The target was a bacterial Knr4/Smi1-like domain-containing protein.

Target sequence: MQELIDEIRAADQSGAYPSELPTEAQLVEVEELILIPMPSDLRAFQLTVSNVICGSLEPVTISDPYLHTYLPEVAATAWSLGLPREFIPICQNGDNFYFISQEGEIGYWQGQEDLVPEWDTIWDWASEVWMQS

Starting minibinder sequence: QSPREQIAAAREVLAAIERRGLTRNPRVRMIYDHLVELAGLRERGEISEEEYENFKIAYKILRRYLR

Predicted starting complex, target first:
Amino acid sequence: MQELIDEIRAADQSGAYPSELPTEAQLVEVEELILIPMPSDLRAFQLTVSNVICGSLEPVTISDPYLHTYLPEVAATAWSLGLPREFIPICQNGDNFYFISQEGEIGYWQGQEDLVPEWDTIWDWASEVWMQS
Amino acid sequence: QSPREQIAAAREVLAAIERRGLTRNPRVRMIYDHLVELAGLRERGEISEEEYENFKIAYKILRRYLR
């Protein structure tokens, strides 16, 4: 885990424009906004690598409510489109969404009714999808 | 995408940022001002390799406020 976190941070392409990681308080505030707990791996992801710009995919963020990736706004959009409420979107890709289950598994939702996880953890998804995008 | 097309795209994003009043956010203001400068350098053919990388990054970041 820490080795992958270090690799993700090393891949950051923020250049002259770094941004801050969220605080624990900001995570709690977001949980209150979305009315569903963040799985522990999503929490760890937000606290360690959510300020990284890597590849073409843009995972959800917490610390800046003005970004289009702000988690409460992305979640409102995904849920309004029919993503079941027990799933939290972690990255929008066009009209589709990568999502995390309460068990920490990751899937890809394209509007289908049968949601099957495809990655065991957000870290597997980050390594296999996000960093490769 | 030609330099002219890149500059036009950057200026469209800058205009959209300003129309939405997003430069009231200090981080957005800083990046906005830098992209204005970098677009000018690109237009004059005076942009360094490092500045061109920042041009692309600033553009990408500002689009995150619009998308």

All structures and outcomes described here were computed, and none was confirmed by experiment.

The first candidate combined R27F, in the binder's second helix, with N54L, in its third. Arg27 had hydrogen-bonded to the backbone of target Tyr17 and rested against target Ser19, while Asn54 lay against the same tyrosine. The pair weakened predicted binding, and the starting design remained the incumbent. Phe27 lay along target Tyr17, Pro18 and Ser19, and Leu54 only grazed target Ala16 and Tyr17. Losing the hydrogen bond may have been costly, but the effects of the replacements could not be separated.

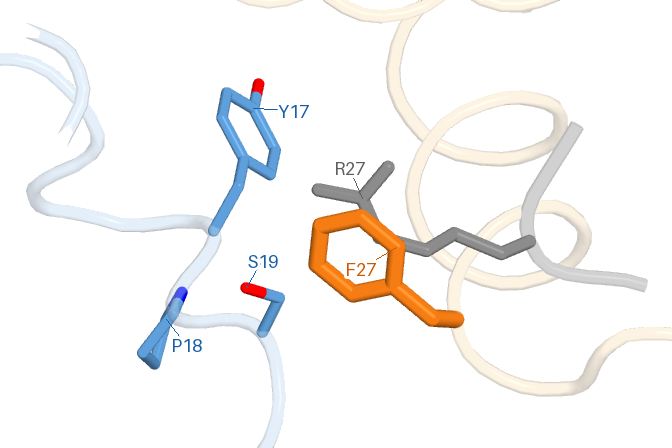
R27F beside target Tyr17, Pro18 and Ser19, with the old side chain gray, the new one orange and target residues blue. Only one of the repeated predictions is pictured each time, with dashes for its possible hydrogen bonds; a bond that most other predictions lack is treated as absent in the text.

I61V shortened a third-helix side chain that sat against target Tyr17 and Ile53. Of the two, the incumbent and the I61V variant, the better predicted binder was the variant, which became the new incumbent. Val61 only brushed those residues. Elsewhere, binder Arg27 gained a hydrogen bond to target Ser19, and binder Lys60 lost one to the backbone of target Gly55. Removing a methylene may have let the helices settle differently, though the contacts offered no clear explanation.

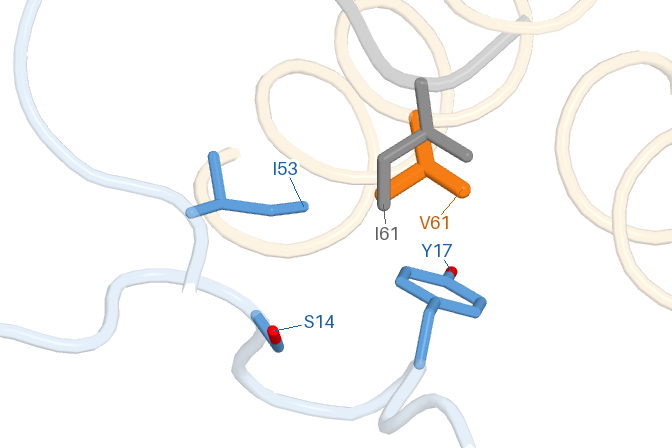
I61V with target Ser14, Tyr17 and Ile53.

H34W replaced a second-helix histidine that both touched target Tyr17 and hydrogen-bonded to it. By the prediction, H34W probably impaired binding severely. The variant could not be placed reliably on the target, so its contacts were unknown. The larger indole may have been unable to reproduce the histidine's fit and bonding geometry.

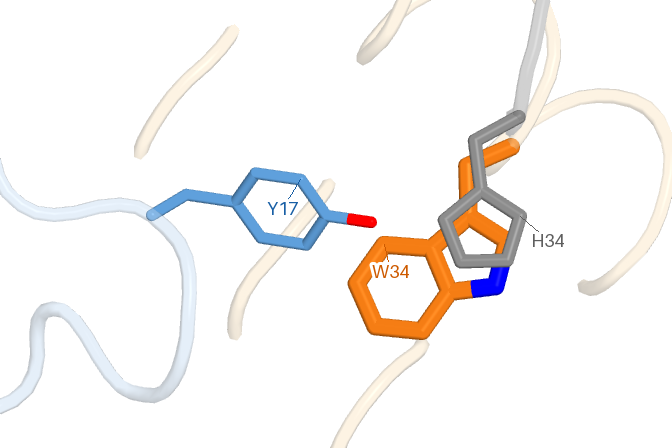
H34W beside target Tyr17.

Y65N altered a third-helix tyrosine that hydrogen-bonded to target Asp64 and nestled against target Asp64, Tyr66 and Leu67. Compared with the incumbent, Y65N was predicted to reduce affinity greatly. No dependable bound arrangement emerged. Asparagine can form hydrogen bonds, but presumably lacked the reach and broad surface of the tyrosine.

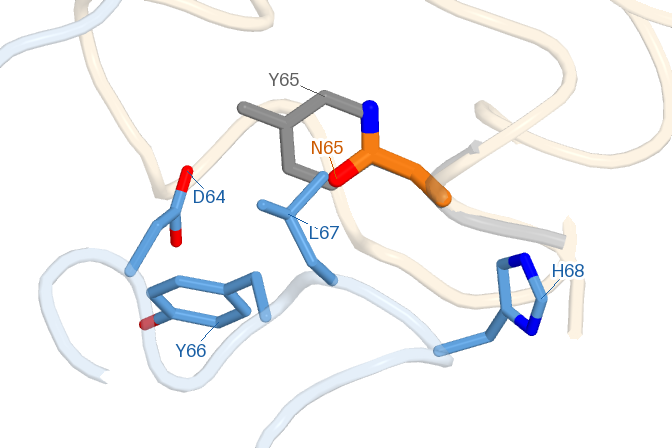
Y65N, laid onto the earlier design's pose, with target Asp64, Tyr66, Leu67 and His68.

Y65E put an acid in place of the same tyrosine, the hydrogen-bond partner of target Asp64. With Y65E introduced, computed affinity fell sharply. The complex was again too uncertain to interpret. Glutamate offered neither a ring nor a hydroxyl donor, and its charge may have been repelled by the target's aspartate.

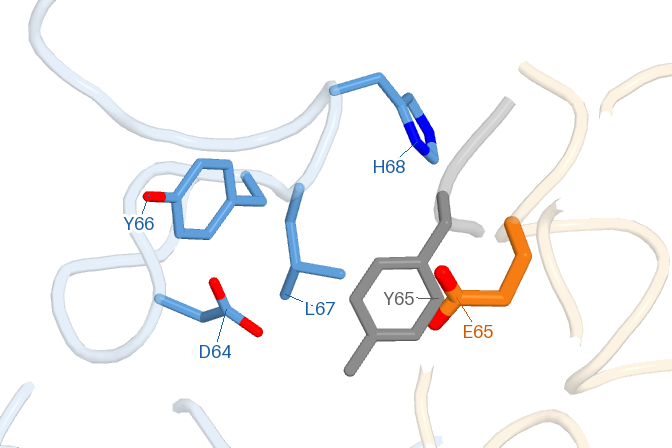
Y65E with target Asp64, Tyr66, Leu67 and His68.

The next candidate paired H34I with R64A. Binder His34 had bonded to target Tyr17. Binder Arg64, in the third helix, had touched target Ile53, formed a salt bridge with target Glu58 and shared a backbone-to-backbone hydrogen bond with target His68. Together the replacements greatly weakened modelled binding. No trustworthy placement was found. Both removed polar groups that had partners on the target, and either could have been responsible.

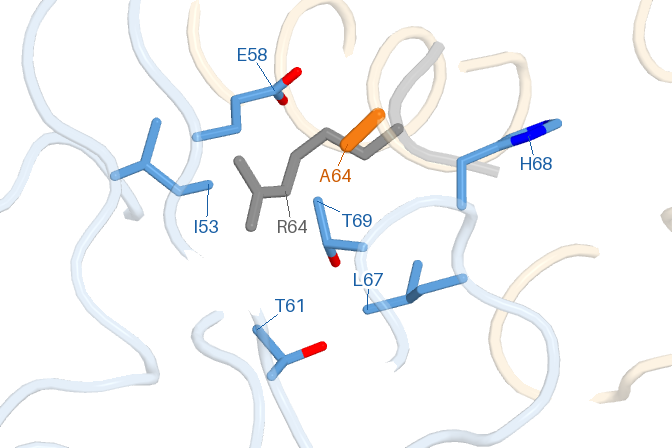
R64A among target Ile53, Glu58, Thr61, Leu67, His68 and Thr69.

A58V enlarged a third-helix alanine lying against target Tyr17. Between the incumbent and this variant, neither was predicted to be the better binder, so alanine stayed. Val58 still met the tyrosine, and other contacts shifted: binder Arg27 and Met30 now touched it, for example, while binder Asn54 no longer did. The gains and losses may have cancelled.

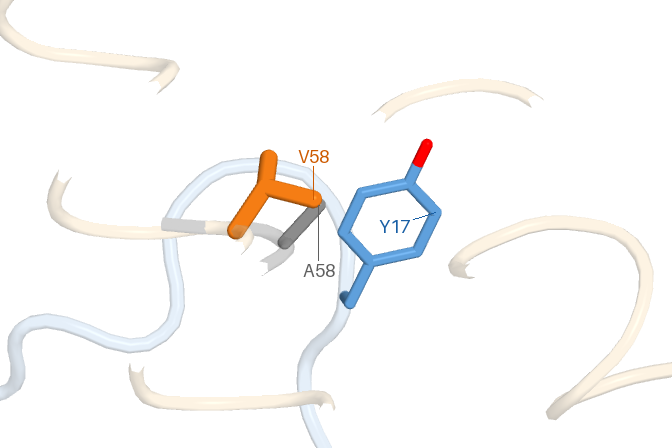
A58V beside target Tyr17.

Y65M substituted a flexible, nonpolar chain for the binder ring that engaged target Asp64, Tyr66 and Leu67. Judging by the computation, Y65M probably impaired binding a great deal. Met65 kept only the contact with target Leu67, and binder Arg27 lost its bond to target Ser19. Hydrophobicity alone seemed a poor substitute for a ring bearing a hydroxyl.

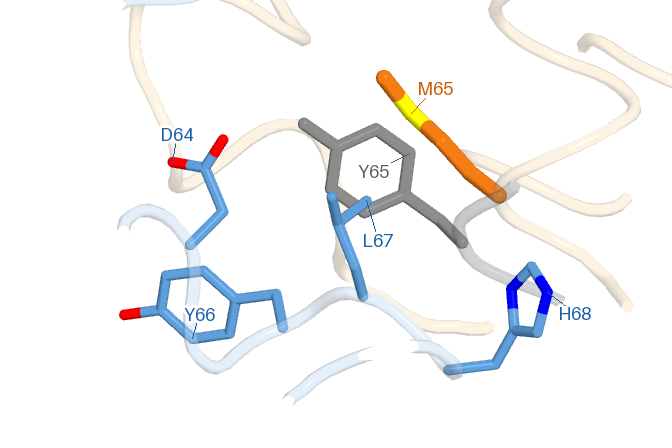
Y65M with target Asp64, Tyr66, Leu67 and His68.

N54D and A58G changed residues a turn apart on the binder's third helix, both in contact with target Tyr17. Relative to the incumbent, the pair was predicted to reduce affinity. Asp54 made a backbone hydrogen bond with the tyrosine, which Gly58 scarcely reached, and binder Arg67 gained a salt bridge to target Glu58. Glycine's missing methyl and low helix propensity may have outweighed these additions, though neither replacement was tested alone.

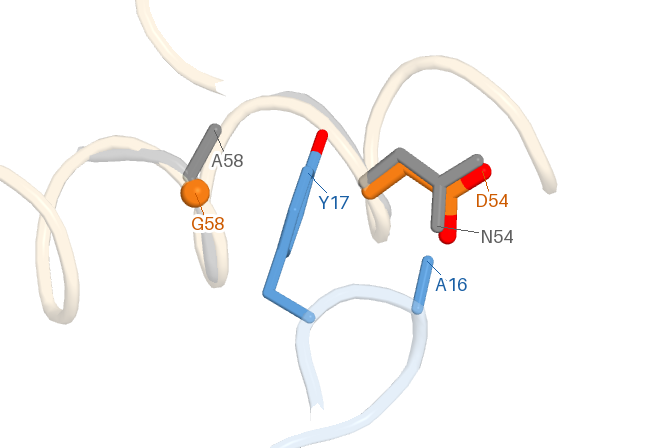
N54D and A58G with target Ala16 and Tyr17.

N25H changed a binder loop residue that leaned on target Tyr66. With N25H introduced, predicted affinity rose, and this candidate became the incumbent, carrying I61V with it. His25 kept that contact and added a hydrogen bond to target Asp64. The imidazole plausibly reached the carboxylate more easily than the shorter amide had.

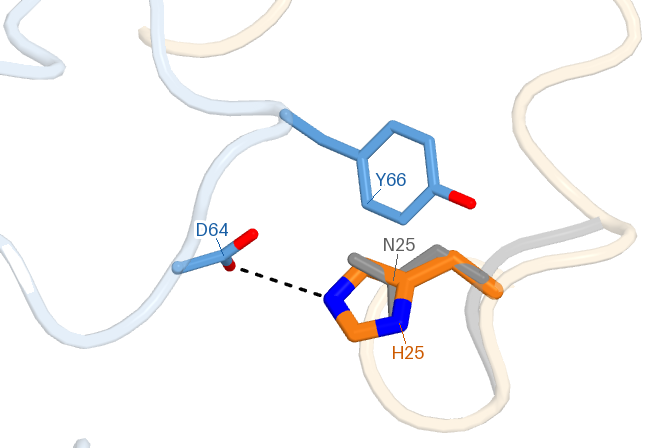
N25H with target Asp64 and Tyr66.

R27L removed the binder arginine, which in this incumbent hydrogen-bonded to the backbone of target Tyr17 and Pro18 and touched target Ser19. The replacement weakened predicted binding. Leu27 made no persistent contact with the target, probably because a shorter hydrocarbon had nothing to offer the loop's carbonyl groups.

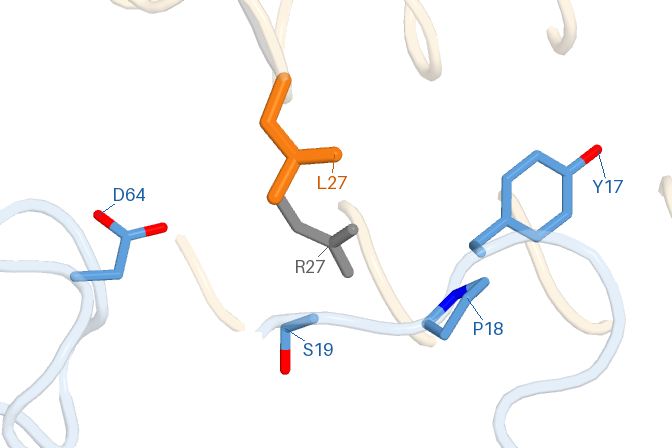
R27L with target Tyr17, Pro18, Ser19 and Asp64.

L22V trimmed a binder loop leucine that only skimmed target Tyr66. Neither the incumbent nor the variant emerged as the better modelled binder, and leucine was retained. Val22 made the same glancing contact, suggesting that this position lay at the margin of the interface.

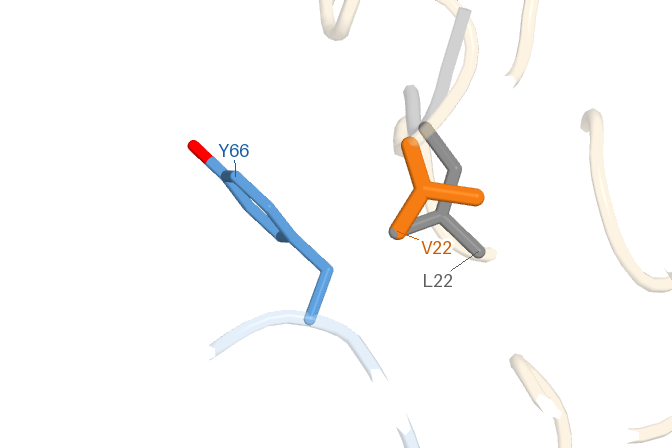
L22V beside target Tyr66.

Y65L came together with R67V. Binder Tyr65 had engaged target Asp64, Tyr66 and Leu67, while Arg67, at the binder's C-terminus, rested on target His68. On the computed evidence, the pair probably impaired binding severely. The variant had no well-defined position on the target. The earlier replacements of Tyr65 suggested that its loss was sufficient cause, while the effect of R67V remained unknown.

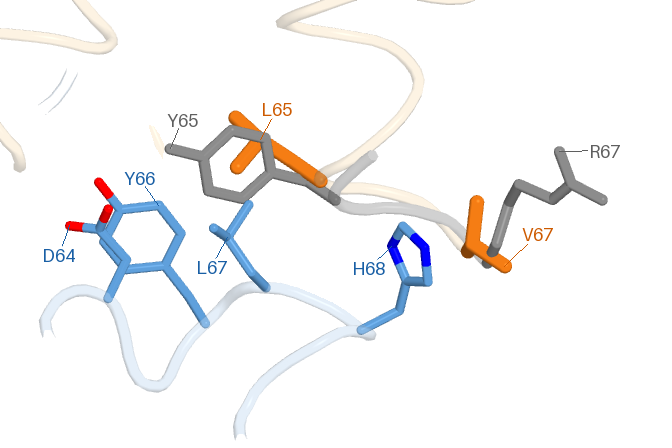
Y65L and R67V with target Asp64, Tyr66, Leu67 and His68.

R27W set a large aromatic group in place of the arginine that bonded to the backbone of target Tyr17 and Pro18. Compared with the incumbent, R27W was expected to reduce affinity. Trp27 lay against both residues without hydrogen-bonding to either, so surface contact apparently did not make up for the polar interactions.

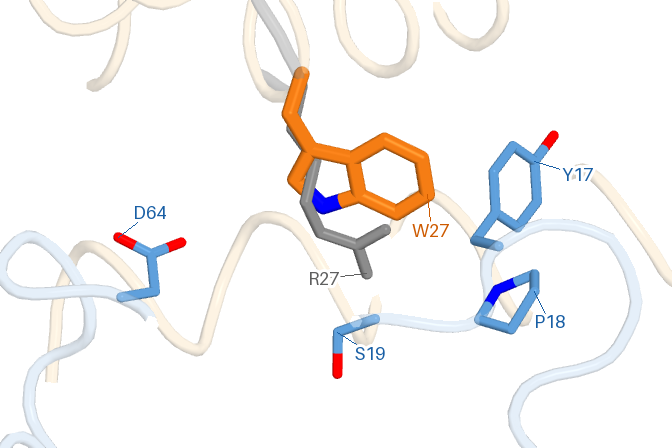
R27W with target Tyr17, Pro18, Ser19 and Asp64.

H34Y exchanged the binder imidazole bonded to target Tyr17 for a phenol. With H34Y introduced, modelled affinity fell steeply. Tyr34 still touched the target's tyrosine but made no hydrogen bond, and binder Ala58 lost contact with that residue. The position seemed to require histidine's compact shape and well-placed nitrogen.

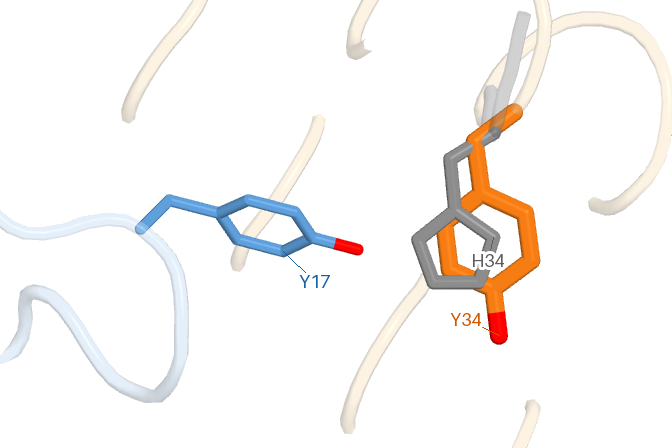
H34Y beside target Tyr17.

R27T placed a small polar residue where arginine had spanned target Tyr17, Pro18 and Ser19. It weakened computed binding. Thr27 had no lasting target contact, although binder Lys60 and Arg64 gained contacts elsewhere. Threonine was presumably too short to bring its hydroxyl to the target's backbone.

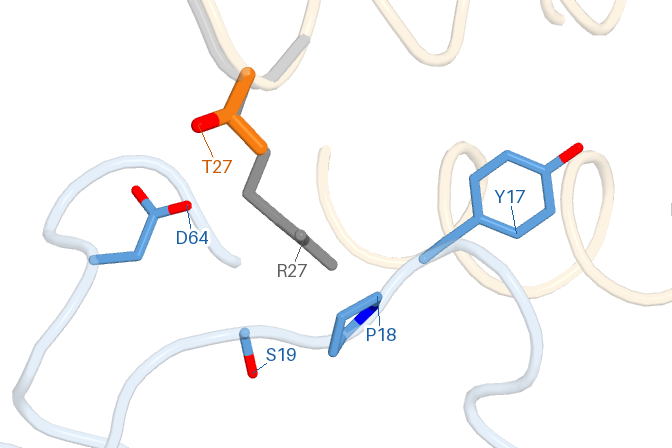
R27T with target Tyr17, Pro18, Ser19 and Asp64.

Another candidate combined M30Y with I57A. Met30, in the binder's second helix, had made no consistent target contact, while Ile57, in the third, lay against target Ser14 and Tyr17. Of the incumbent and this variant, the better predicted binder was the variant, and both replacements were kept. Tyr30 and Ala57 each met target Tyr17, and binder Val61 now settled against target Ser14 and Tyr17. Adding a ring on one helix while removing bulk from the other may have seated the target's tyrosine more snugly, but neither replacement could be credited alone.

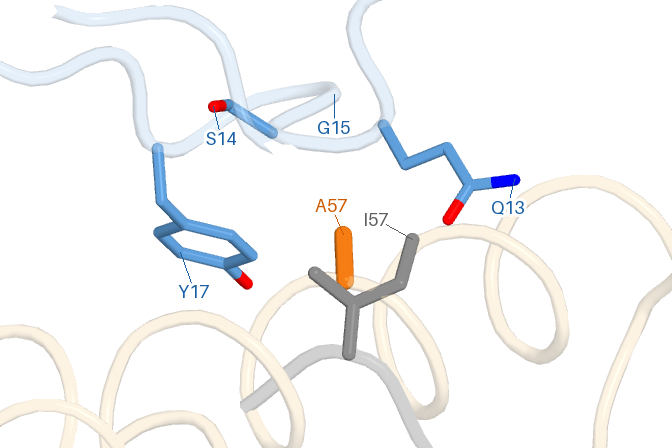
I57A with target Gln13, Ser14, Gly15 and Tyr17.

That candidate, carrying N25H, M30Y, I57A and I61V, ranked best in the series. Its interface was modelled with confidence, and it was predicted to bind far better than the starting design.

Final sequence: QSPREQIAAAREVLAAIERRGLTRHPRVRYIYDHLVELAGLRERGEISEEEYENFKAAYKVLRRYLR

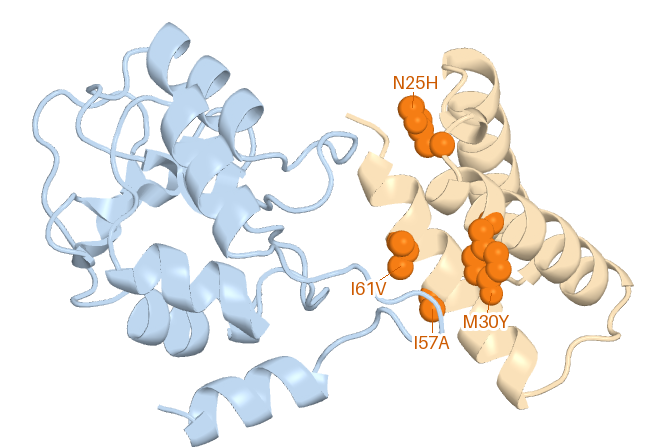
The whole final complex, with the target pale blue, the binder pale orange and side chains that differ from the start as orange spheres.

The predictions favored a binder that surrounded the target's loop residue Tyr17, using Tyr30, Ile31 and His34 from the second helix and Asn54, Ala57, Ala58 and Val61 from the third. Binder position 34 called for a hydrogen-bonding histidine, and larger aromatics fared far worse. Modest side chains suited the third helix here: valine outranked isoleucine at 61, alanine or valine served at 58, and alanine at 57 was favored in combination with Tyr30. Position 27 called for arginine, a long donor able to reach the target's backbone, over leucine, tryptophan or threonine.

At the neighboring patch, the predictions strongly favored binder Tyr65, with its ring against target Tyr66 and Leu67 and its hydrogen bond to target Asp64. Histidine was preferred at binder position 25, beside target Tyr66, although its own bond to target Asp64 was absent from the final model. Binder Arg64 supplied a positive charge for target Glu58, but its importance was never isolated. The replacements to avoid were those that gave up the hydrogen bonds of binder Arg27, His34 or Tyr65, even when the new side chain still touched the target.